The target is a nucleotidyltransferase domain-containing protein from the PVC group.

Target sequence: MIMRQVQQYVDRLADQFHPERVILFGSMAEGRATADSDVDLMVVMAGAQNGADRALEIRRRIPRSFPLDLIVKTPGEVRRGVQDRDGFICSVLERGKVLYEKRR

Starting nanobody, numbered sequentially along its chain: QVQLVETGGGLVQAGGSLRLSCAASGRTSSNLDYAWFRQAPGTEREFVALIDSKGDTDYADSVKGRFVISRDNDKNMAYLQMNSLKSEDTAIYYCGASYFVTSGAEDLEEYMHYWGQGTQVTVSS

In silico complex, binder last:
Amino acid sequence: MIMRQVQQYVDRLADQFHPERVILFGSMAEGRATADSDVDLMVVMAGAQNGADRALEIRRRIPRSFPLDLIVKTPGEVRRGVQDRDGFICSVLERGKVLYEKRR
Amino acid sequence: QVQLVETGGGLVQAGGSLRLSCAASGRTSSNLDYAWFRQAPGTEREFVALIDSKGDTDYADSVKGRFVISRDNDKNMAYLQMNSLKSEDTAIYYCGASYFVTSGAEDLEEYMHYWGQGTQVTVSS
């Protein structure tokens, strides 16, 4: 049930913001979620140089029925994270569950 | 991190078939997208085919209907089945991998996080 609500949220996010990719990470992506777990999403979006501002805009415009941690990164930030072997970015990419992917 | 090794290249007669393999090793993930590119002498490297982490595919117009990209996540492999080969398909074929492909990008090549060293395909008439 909760994953259906999360997917519906992501679909609405994709329709309004047109991200490159939305990735579920953390305990829910790894099958360790409890009733108290947050939903952790990374949104990869071009032109979102101030990710915190962008995350606030998304949270304001798209209602949700679950606790949500939202992180917004640009494609360049992700590429740099891979190049630099950034532990957080690499973990999200390697172990996260891709809920939305824009086609080329 | 992730190493890509292409195999399956070689010499083949026009009209024939060949299957290329791309083996990923290291810190691999089923979240990787795989793509094939090719480069003939004196030309720029060009996109051939893409398979994303969900299994959706895309092809260059020049190979549509003749080439099929596929993947096996359990083996960390991507494949390119090349049918009805033409002399124009002669090139070094490169496997690339990425955690995402940016829509609207000018050159998909720029977004590959990892590259193989390439395998030669030669199509004789």

All structures and binding effects described here were computed, and none was measured.

## Round 1: D52L/S103R/Y111K

The first variant was D52L/S103R/Y111K. In CDR2, Asp52 lay against the target's similarly charged Glu101. In CDR3, Ser103 hydrogen-bonded through its backbone to target Glu20 and touched Lys102, while Tyr111 grazed target Arg79.

The combination was predicted to be damaging, and no reliable binding pose emerged. Adding positive charge near the target's Lys102 and Arg79 may have hurt, but no single substitution could be blamed.

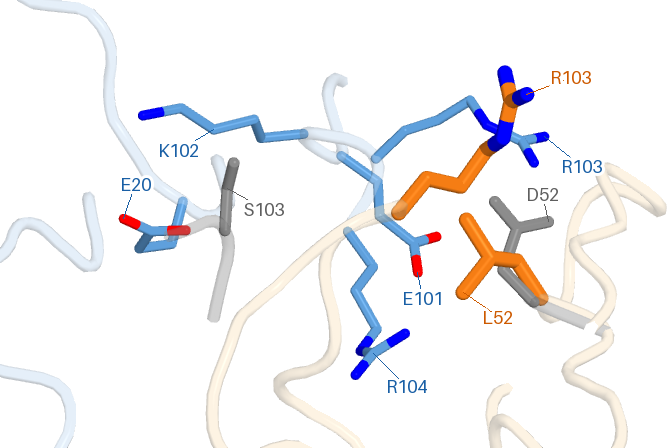
S103R and D52L are overlaid on the earlier pose near target Glu20, Glu101 and Lys102, with old side chains gray, new ones orange and target residues blue. Here and below, any dashes link polar atoms that lie close in one sampled model; only those that persist from model to model count as bonds in the text.

## Round 2: Y99K

Y99K replaced a CDR3 tyrosine that rested against the target's Leu93 and Glu94 and made a backbone hydrogen bond to its Arg21.

This substitution was predicted to be damaging, so the starting design stayed. The variant could not be placed with confidence. Although lysine might seem a natural partner for Glu94, the site probably needed a broad ring to cover Leu93.

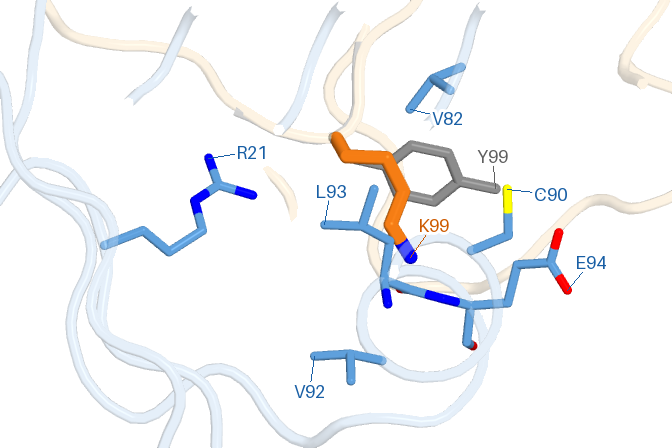
Y99K is overlaid on the earlier pose beside target Arg21, Leu93 and Glu94.

## Round 3: K54L

K54L altered a CDR2 lysine that only brushed the target strand running from Val98 to Glu101.

The change was predicted to be advantageous and gave a new best design so far. Leu54 settled against target Val98 and Glu101, suggesting that nonpolar contact was worth more here than a loosely placed positive charge. Elsewhere, the binder's Thr102 and Ala105 gained backbone hydrogen bonds to target Arg104, while its Gln1 lost touch with target Arg85.

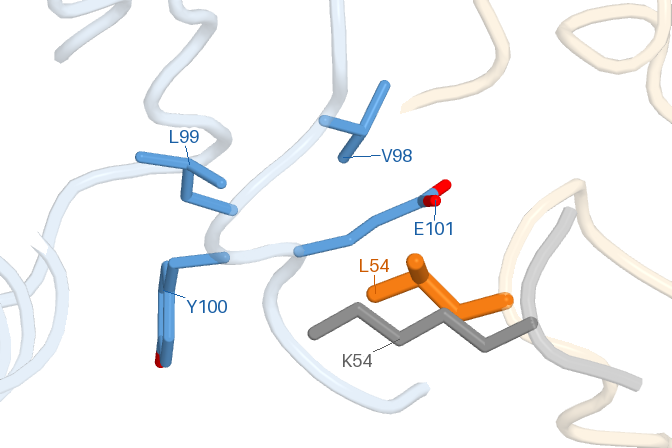
K54L is shown with target Val98, Leu99, Tyr100 and Glu101.

## Round 4: L54E

L54E put an acid in place of the leucine now lying against target Val98 and Glu101.

Predictions marked this as severely damaging, with no dependable pose, and Leu54 was kept. Glutamate would cover Val98 poorly and bring a negative charge close to Glu101, either of which could explain the loss.

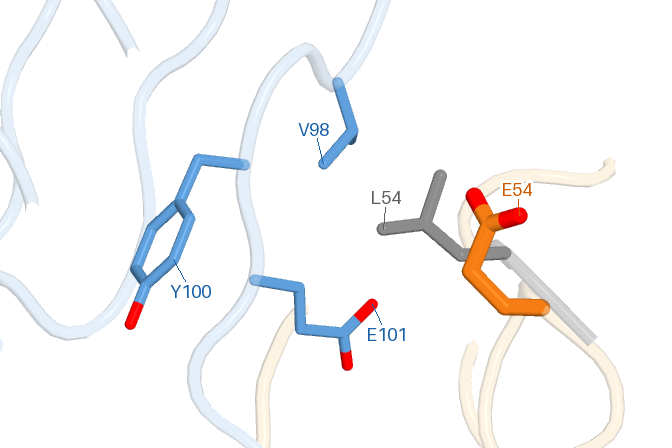
L54E is shown with target Val98, Tyr100 and Glu101.

## Round 5: D33S/S53D/L54I

Next came D33S/S53D/L54I. Asp33, in CDR1, formed a salt bridge with target Arg21 and sat near target Glu101. Ser53 lightly touched the target's Val98 and Glu101, and Leu54 lay more firmly against both.

The set was predicted to be severely damaging and yielded no trustworthy complex. It removed a salt-bridge partner, introduced an acid beside Glu101 and reshaped a nonpolar contact, and these possible costs could not be separated.

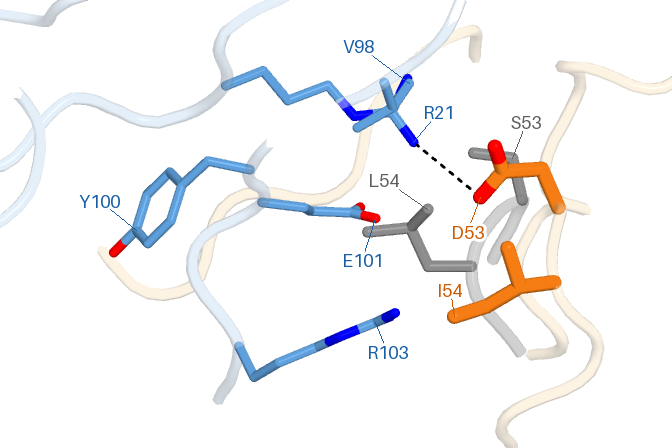
S53D and L54I are shown with target Arg21, Val98, Tyr100 and Glu101.

## Round 6: F100Y

F100Y added a hydroxyl to the CDR3 phenylalanine nestled among the target's Arg21, Val44, Pro75 and Val78.

Small as it was, the substitution was predicted to be highly damaging, and no convincing pose remained. This largely nonpolar pocket may have had neither room nor a hydrogen-bonding partner for the hydroxyl.

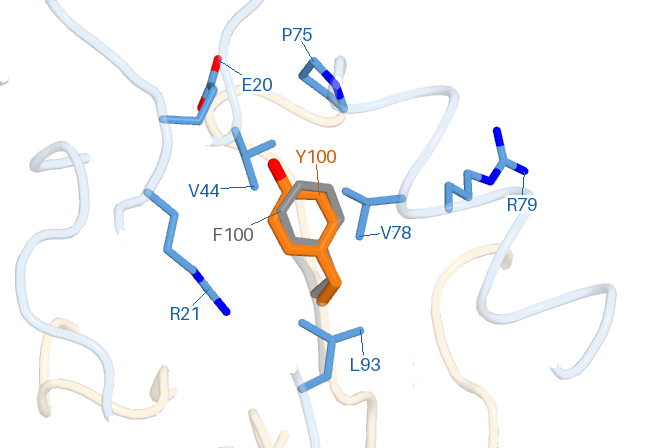
F100Y is shown among target Arg21, Val44, Pro75 and Val78.

## Round 7: D52A

D52A trimmed away the CDR2 aspartate that pressed against the target's Glu101.

This was predicted to be advantageous, and Ala52 was carried forward. The alanine only skimmed target Arg21 and Glu101, so the benefit probably came from relieving repulsion between the acids. Nearby, Leu54 gained a backbone hydrogen bond to target Glu101. Target Arg104 picked up contact with the binder's Leu50 and a hydrogen bond from its Asp56, while losing contact with its Leu108.

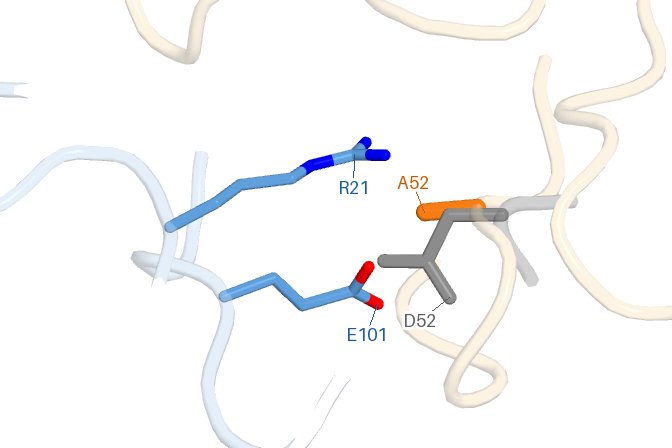
D52A is shown with target Arg21 and Glu101.

## Round 8: A52P/D56K/Y99N

A52P/D56K/Y99N involved both CDR2 and CDR3. Ala52 made only faint contact with target Arg21 and Glu101, while Asp56 formed a salt bridge with target Arg103 and hydrogen-bonded to the backbone of Arg104. Tyr99 still covered target Leu93 and Glu94, with its backbone bonded to Arg21.

The predicted effect was severely damaging, with no credible pose. Losing the ring at position 99 echoed round 2, but proline could also have distorted CDR2, and lysine could have repelled the target's arginines.

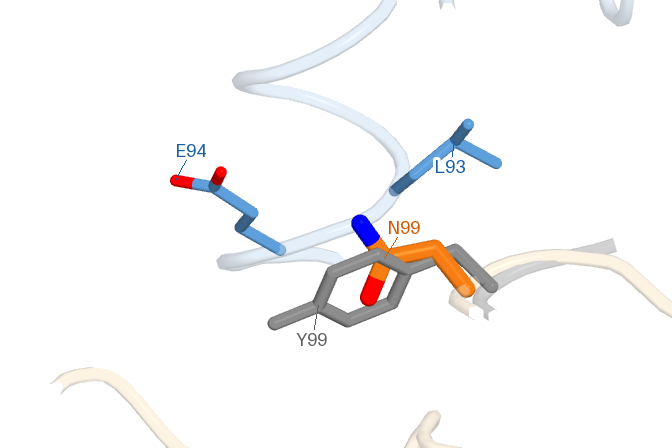
Y99N is overlaid on the earlier pose beside target Leu93 and Glu94.

## Round 9: S103E/E110L

S103E/E110L changed two CDR3 residues. Ser103 hydrogen-bonded to the target's Glu20 and Arg104 and lay against Lys102, while Glu110 formed a salt bridge with target Arg79.

Together they were predicted to be strongly damaging. The binder's Glu103 retained only contact with target Lys102, and Leu110 found no stable partner. The salt bridge from Asp56 to target Arg103 also disappeared. Placing an acid near Glu20 and abandoning Arg79 were both plausible causes.

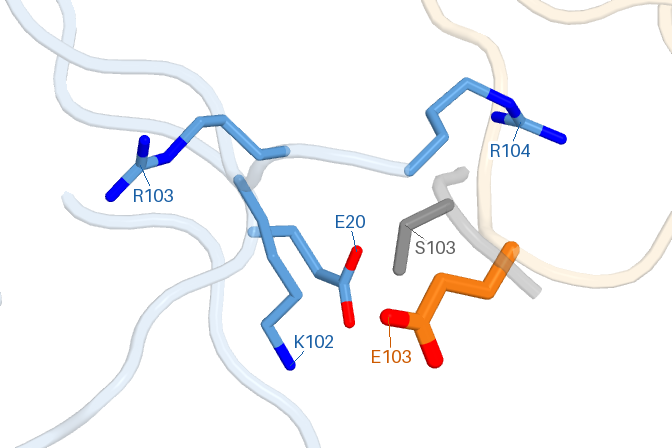
S103E is shown with target Glu20, Lys102, Arg103 and Arg104.

## Round 10: S53G

S53G removed the side chain of a CDR2 serine that hydrogen-bonded to target Glu101.

The substitution was predicted to be damaging, and serine stayed. Gly53 still bonded to Glu101 through its backbone, and CDR1 even gained contacts with target Glu94 and Val98. The contacts therefore explained little, though glycine may have made the loop too flexible.

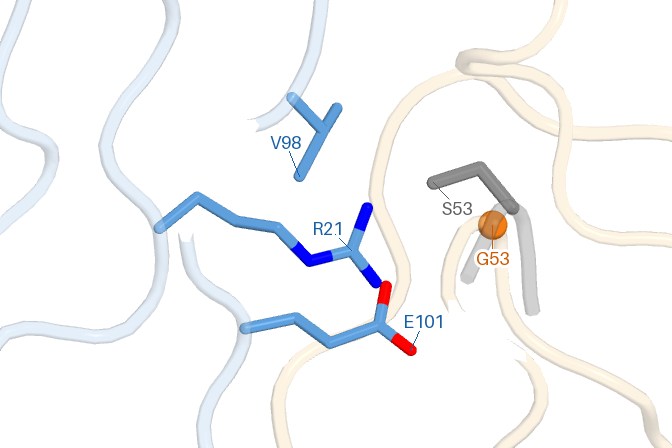
S53G is shown with target Arg21, Val98 and Glu101.

## Round 11: L54V/F100W

L54V/F100W shrank one nonpolar side chain and enlarged another. Leu54 lay along the target's Val98, Tyr100 and Glu101, with a backbone hydrogen bond to the last. The binder's Phe100 occupied the pocket formed by target Glu20, Arg21, Val44, Pro75 and Val78.

This pair was predicted to be highly damaging and could not be positioned reliably. Tryptophan may have overfilled a pocket that had already rejected tyrosine, although valine's shorter reach could also have contributed.

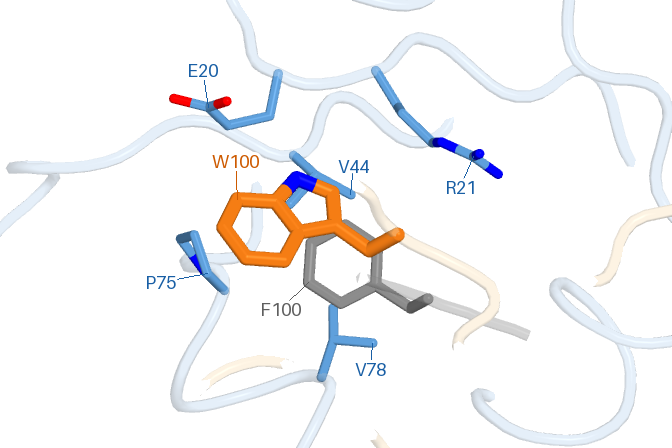
F100W is shown among target Glu20, Arg21, Val44, Pro75 and Val78.

## Round 12: Y99W

Y99W enlarged the CDR3 ring that lay over target Leu93 and Glu94, at a position whose backbone bonded to target Arg21.

The larger ring was predicted to be advantageous and joined the best design so far. Trp99 kept contact with Leu93 and Glu94, probably covering them more fully, although the bond to Arg21 was lost. The binder's Glu110 gained a backbone hydrogen bond to target Arg79, while its Asp56 lost the salt bridge to target Arg103.

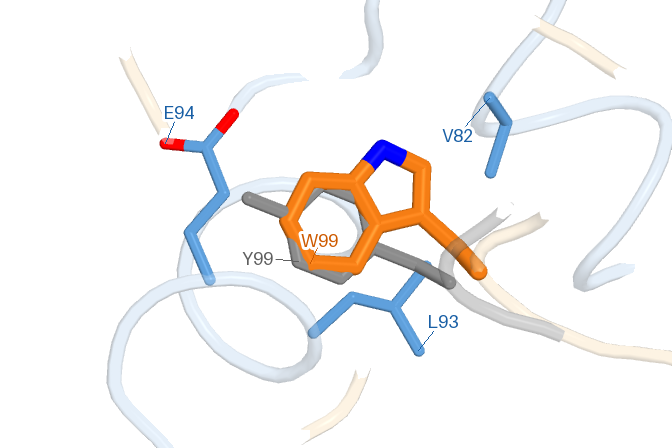
Y99W is shown with target Val82, Leu93 and Glu94.

## Round 13: T102P/S103T/Y111W

T102P/S103T/Y111W lay entirely within CDR3. Thr102 touched the target's Glu20 and Pro75 and made a backbone hydrogen bond to Arg104. Ser103 bonded to target Glu20 and contacted Lys102 and Arg104, while Tyr111 scarcely reached target Arg79.

The combination was predicted to be advantageous, and all three substitutions were kept. Trp111 lay against target Pro75 and Arg79, and Thr103 preserved the bonds to Glu20 while fitting more closely against it. Pro102 made only light contact. Target Arg104 gained a backbone hydrogen bond with the binder's Val101 but lost its bonds to Asp58 and Ala105. Added surface or a stiffer loop could have helped, but no substitution was tested alone.

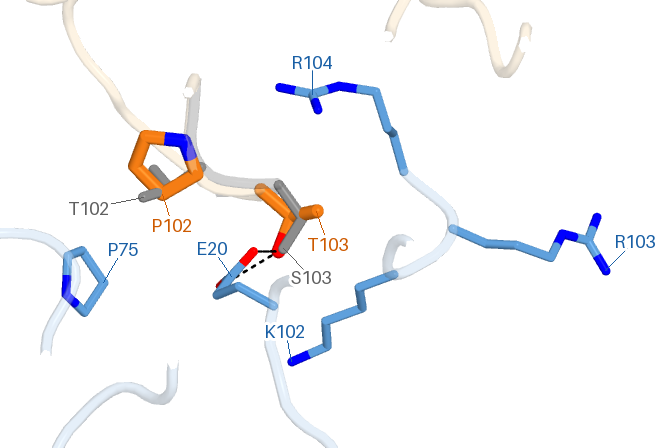
S103T and T102P are shown with target Glu20, Pro75, Lys102 and Arg104.

## Round 14: E106D

E106D shortened a CDR3 acid that had no lasting contact with the target.

It was predicted to be tolerated, with no real change, and was not adopted. Asp106 likewise found no steady partner, consistent with a position contributing little in this design.

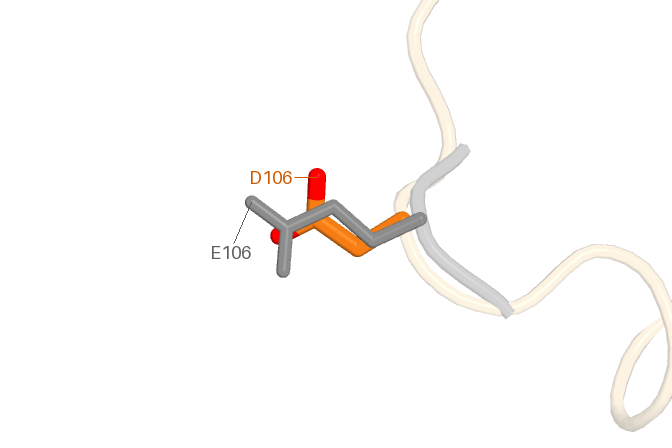
E106D is shown with no target residue near enough to draw.

## Round 15: R27K

R27K exchanged one basic residue for another in CDR1, where Arg27 by now only grazed target Glu94.

The swap was predicted to be tolerated but neutral, so arginine remained. Lys27 touched Glu94 just as lightly, and preserving the charge probably changed little. A salt bridge appeared between the binder's Glu110 and target Arg79 without improving the outcome.

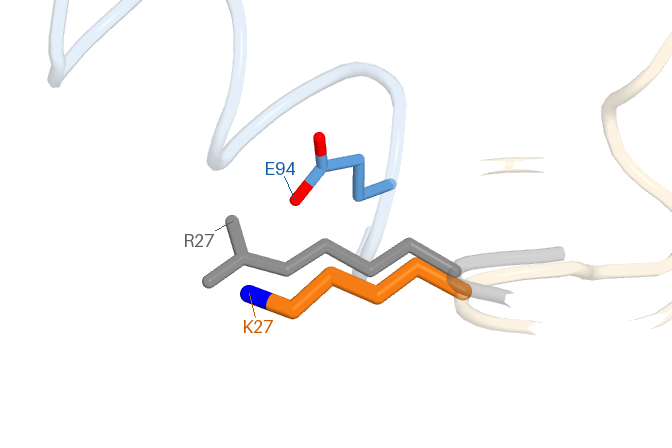
R27K is shown beside target Glu94.

## Round 16: L54K/D56K

L54K/D56K placed two lysines in CDR2. Leu54 had contacted target Val98, Tyr100 and Glu101, and Asp56 had hydrogen-bonded to the backbone of target Arg104.

The pair was predicted to be severely damaging. Lys54 hydrogen-bonded to the backbone of Val98 and stayed against Glu101, but lost Tyr100. Lys56 lay against target Glu101, Arg103 and Arg104, and the binder's Asn31 lost its packing with Val98. Undoing round 3 probably cost something, and positive charge beside the arginines may have added to it.

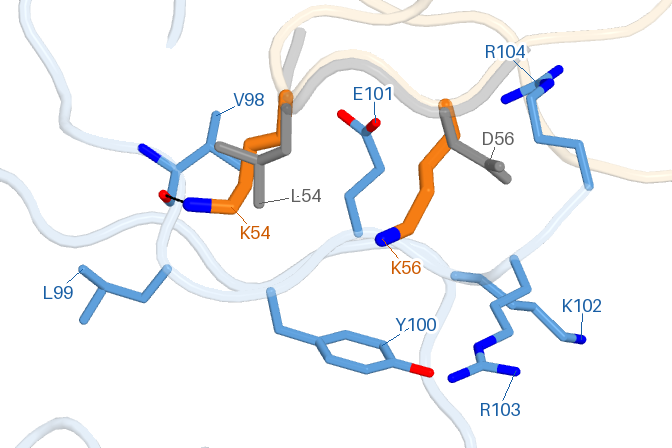
L54K and D56K are shown along the target segment from Val98 to Arg104.

## Round 17: D56N/M112Y

D56N/M112Y neutralized the CDR2 aspartate bonded to the backbone of target Arg104 and replaced a CDR3 methionine that had no steady target contact.

These substitutions were predicted to be advantageous and were both carried forward. Asn56 formed a hydrogen-bond network with target Glu101, involving its backbone, and also touched Arg103. Tyr112 stayed clear of the target. The binder's Glu106 gained a salt bridge to target Arg104, and its Pro102 and Glu110 settled against target Pro75 and Arg79, respectively, while Ser53 lost a hydrogen bond to Glu101. An amide can donate hydrogen bonds where a carboxylate cannot, which might explain the gain, but an indirect effect of Tyr112 remained possible.

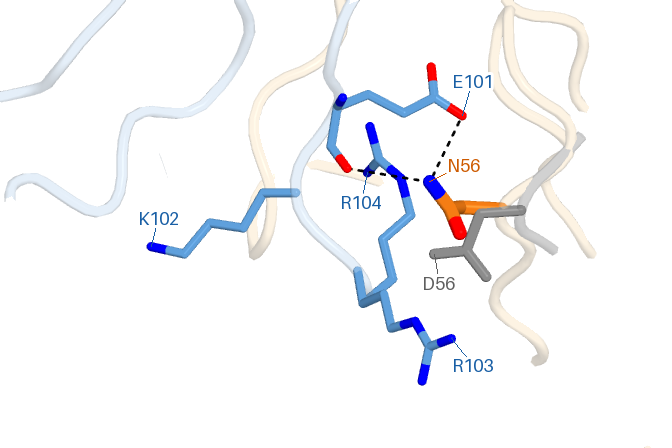
D56N is shown with target Glu101, Lys102, Arg103 and Arg104.

## Round 18: F100L

F100L removed the aromatic ring from the pocket lined by target Glu20, Arg21, Val44, Pro75 and Val78.

Leucine was predicted to be tolerated, making little difference, and phenylalanine was retained. Leu100 kept contact only with Arg21 and Val44, while the binder's Trp99 gained a backbone hydrogen bond to Arg21. The pocket apparently accepted a smaller nonpolar group more readily than a larger, more polar one.

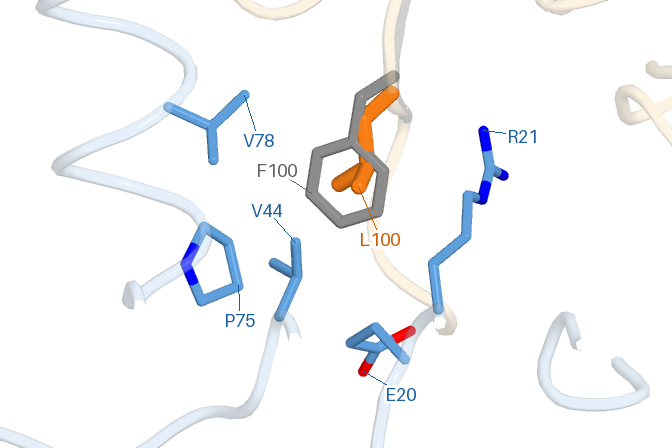
F100L is shown among target Glu20, Arg21, Val44, Pro75 and Val78.

## Round 19: T57Y

T57Y enlarged a CDR2 residue that made only glancing contact with target Arg104.

This was predicted to be tolerated, without benefit, and was not kept. Tyr57 reached Arg104 no better, suggesting that the extra bulk lay outside the interface.

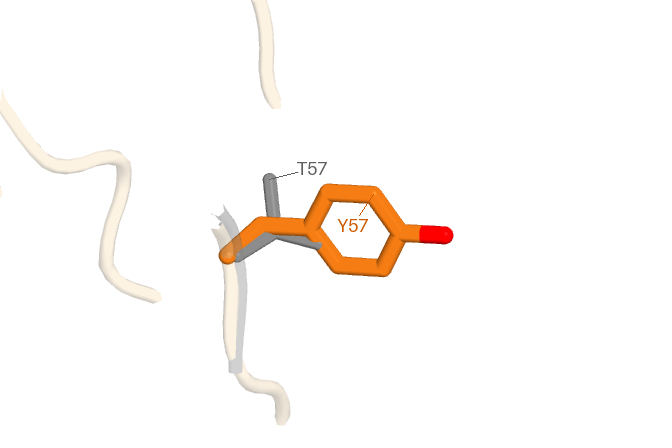
T57Y is shown with no target residue close enough to draw.

## What this target wants from a binder

The best design overall came from round 17 and carried D52A/K54L/D56N/Y99W/T102P/S103T/Y111W/M112Y. It was predicted to bind far better than the starting nanobody, with a confidently modelled interface.

Final sequence: QVQLVETGGGLVQAGGSLRLSCAASGRTSSNLDYAWFRQAPGTEREFVALIASLGNTDYADSVKGRFVISRDNDKNMAYLQMNSLKSEDTAIYYCGASWFVPTGAEDLEEWYHYWGQGTQVTVSS

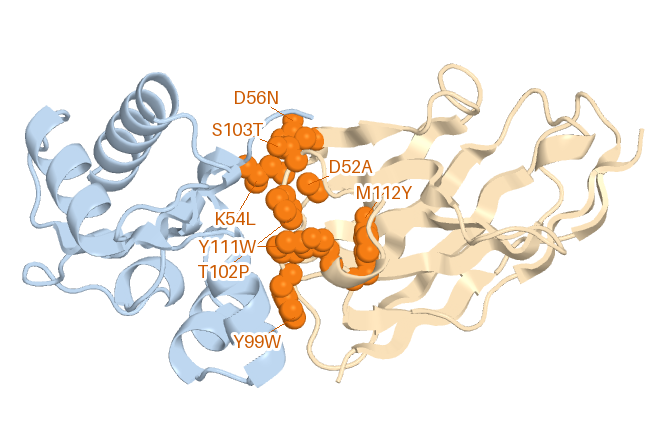
The final complex is shown with the target pale blue, the binder pale orange and side chains that differ from the start as orange spheres.

In CDR3, the predictions favored a large aromatic at position 99, over target Leu93 and Glu94, and phenylalanine or leucine at 100, in the pocket around target Val44. They also favored Pro102, Thr103 and Trp111 as a group, with a small hydroxyl side chain facing target Glu20 and a broad ring against target Pro75 and Arg79.

In CDR2, they favored a small neutral residue at 52, serine over glycine at 53 and leucine at 54, along the target strand from Val98 to Glu101. Asparagine at 56 also appeared to suit Glu101, though it was never tested alone. The binder's Asp33 and Glu110 remained opposite target Arg21 and Arg79, and were replaced only in combinations that fared badly.

The predictions argued against acids at binder positions 52 and 54, lysine at 54 or 99, and tyrosine at 100. With less certainty, because other substitutions accompanied them, they also disfavored tryptophan at 100, lysine at 56 and either charge at 103.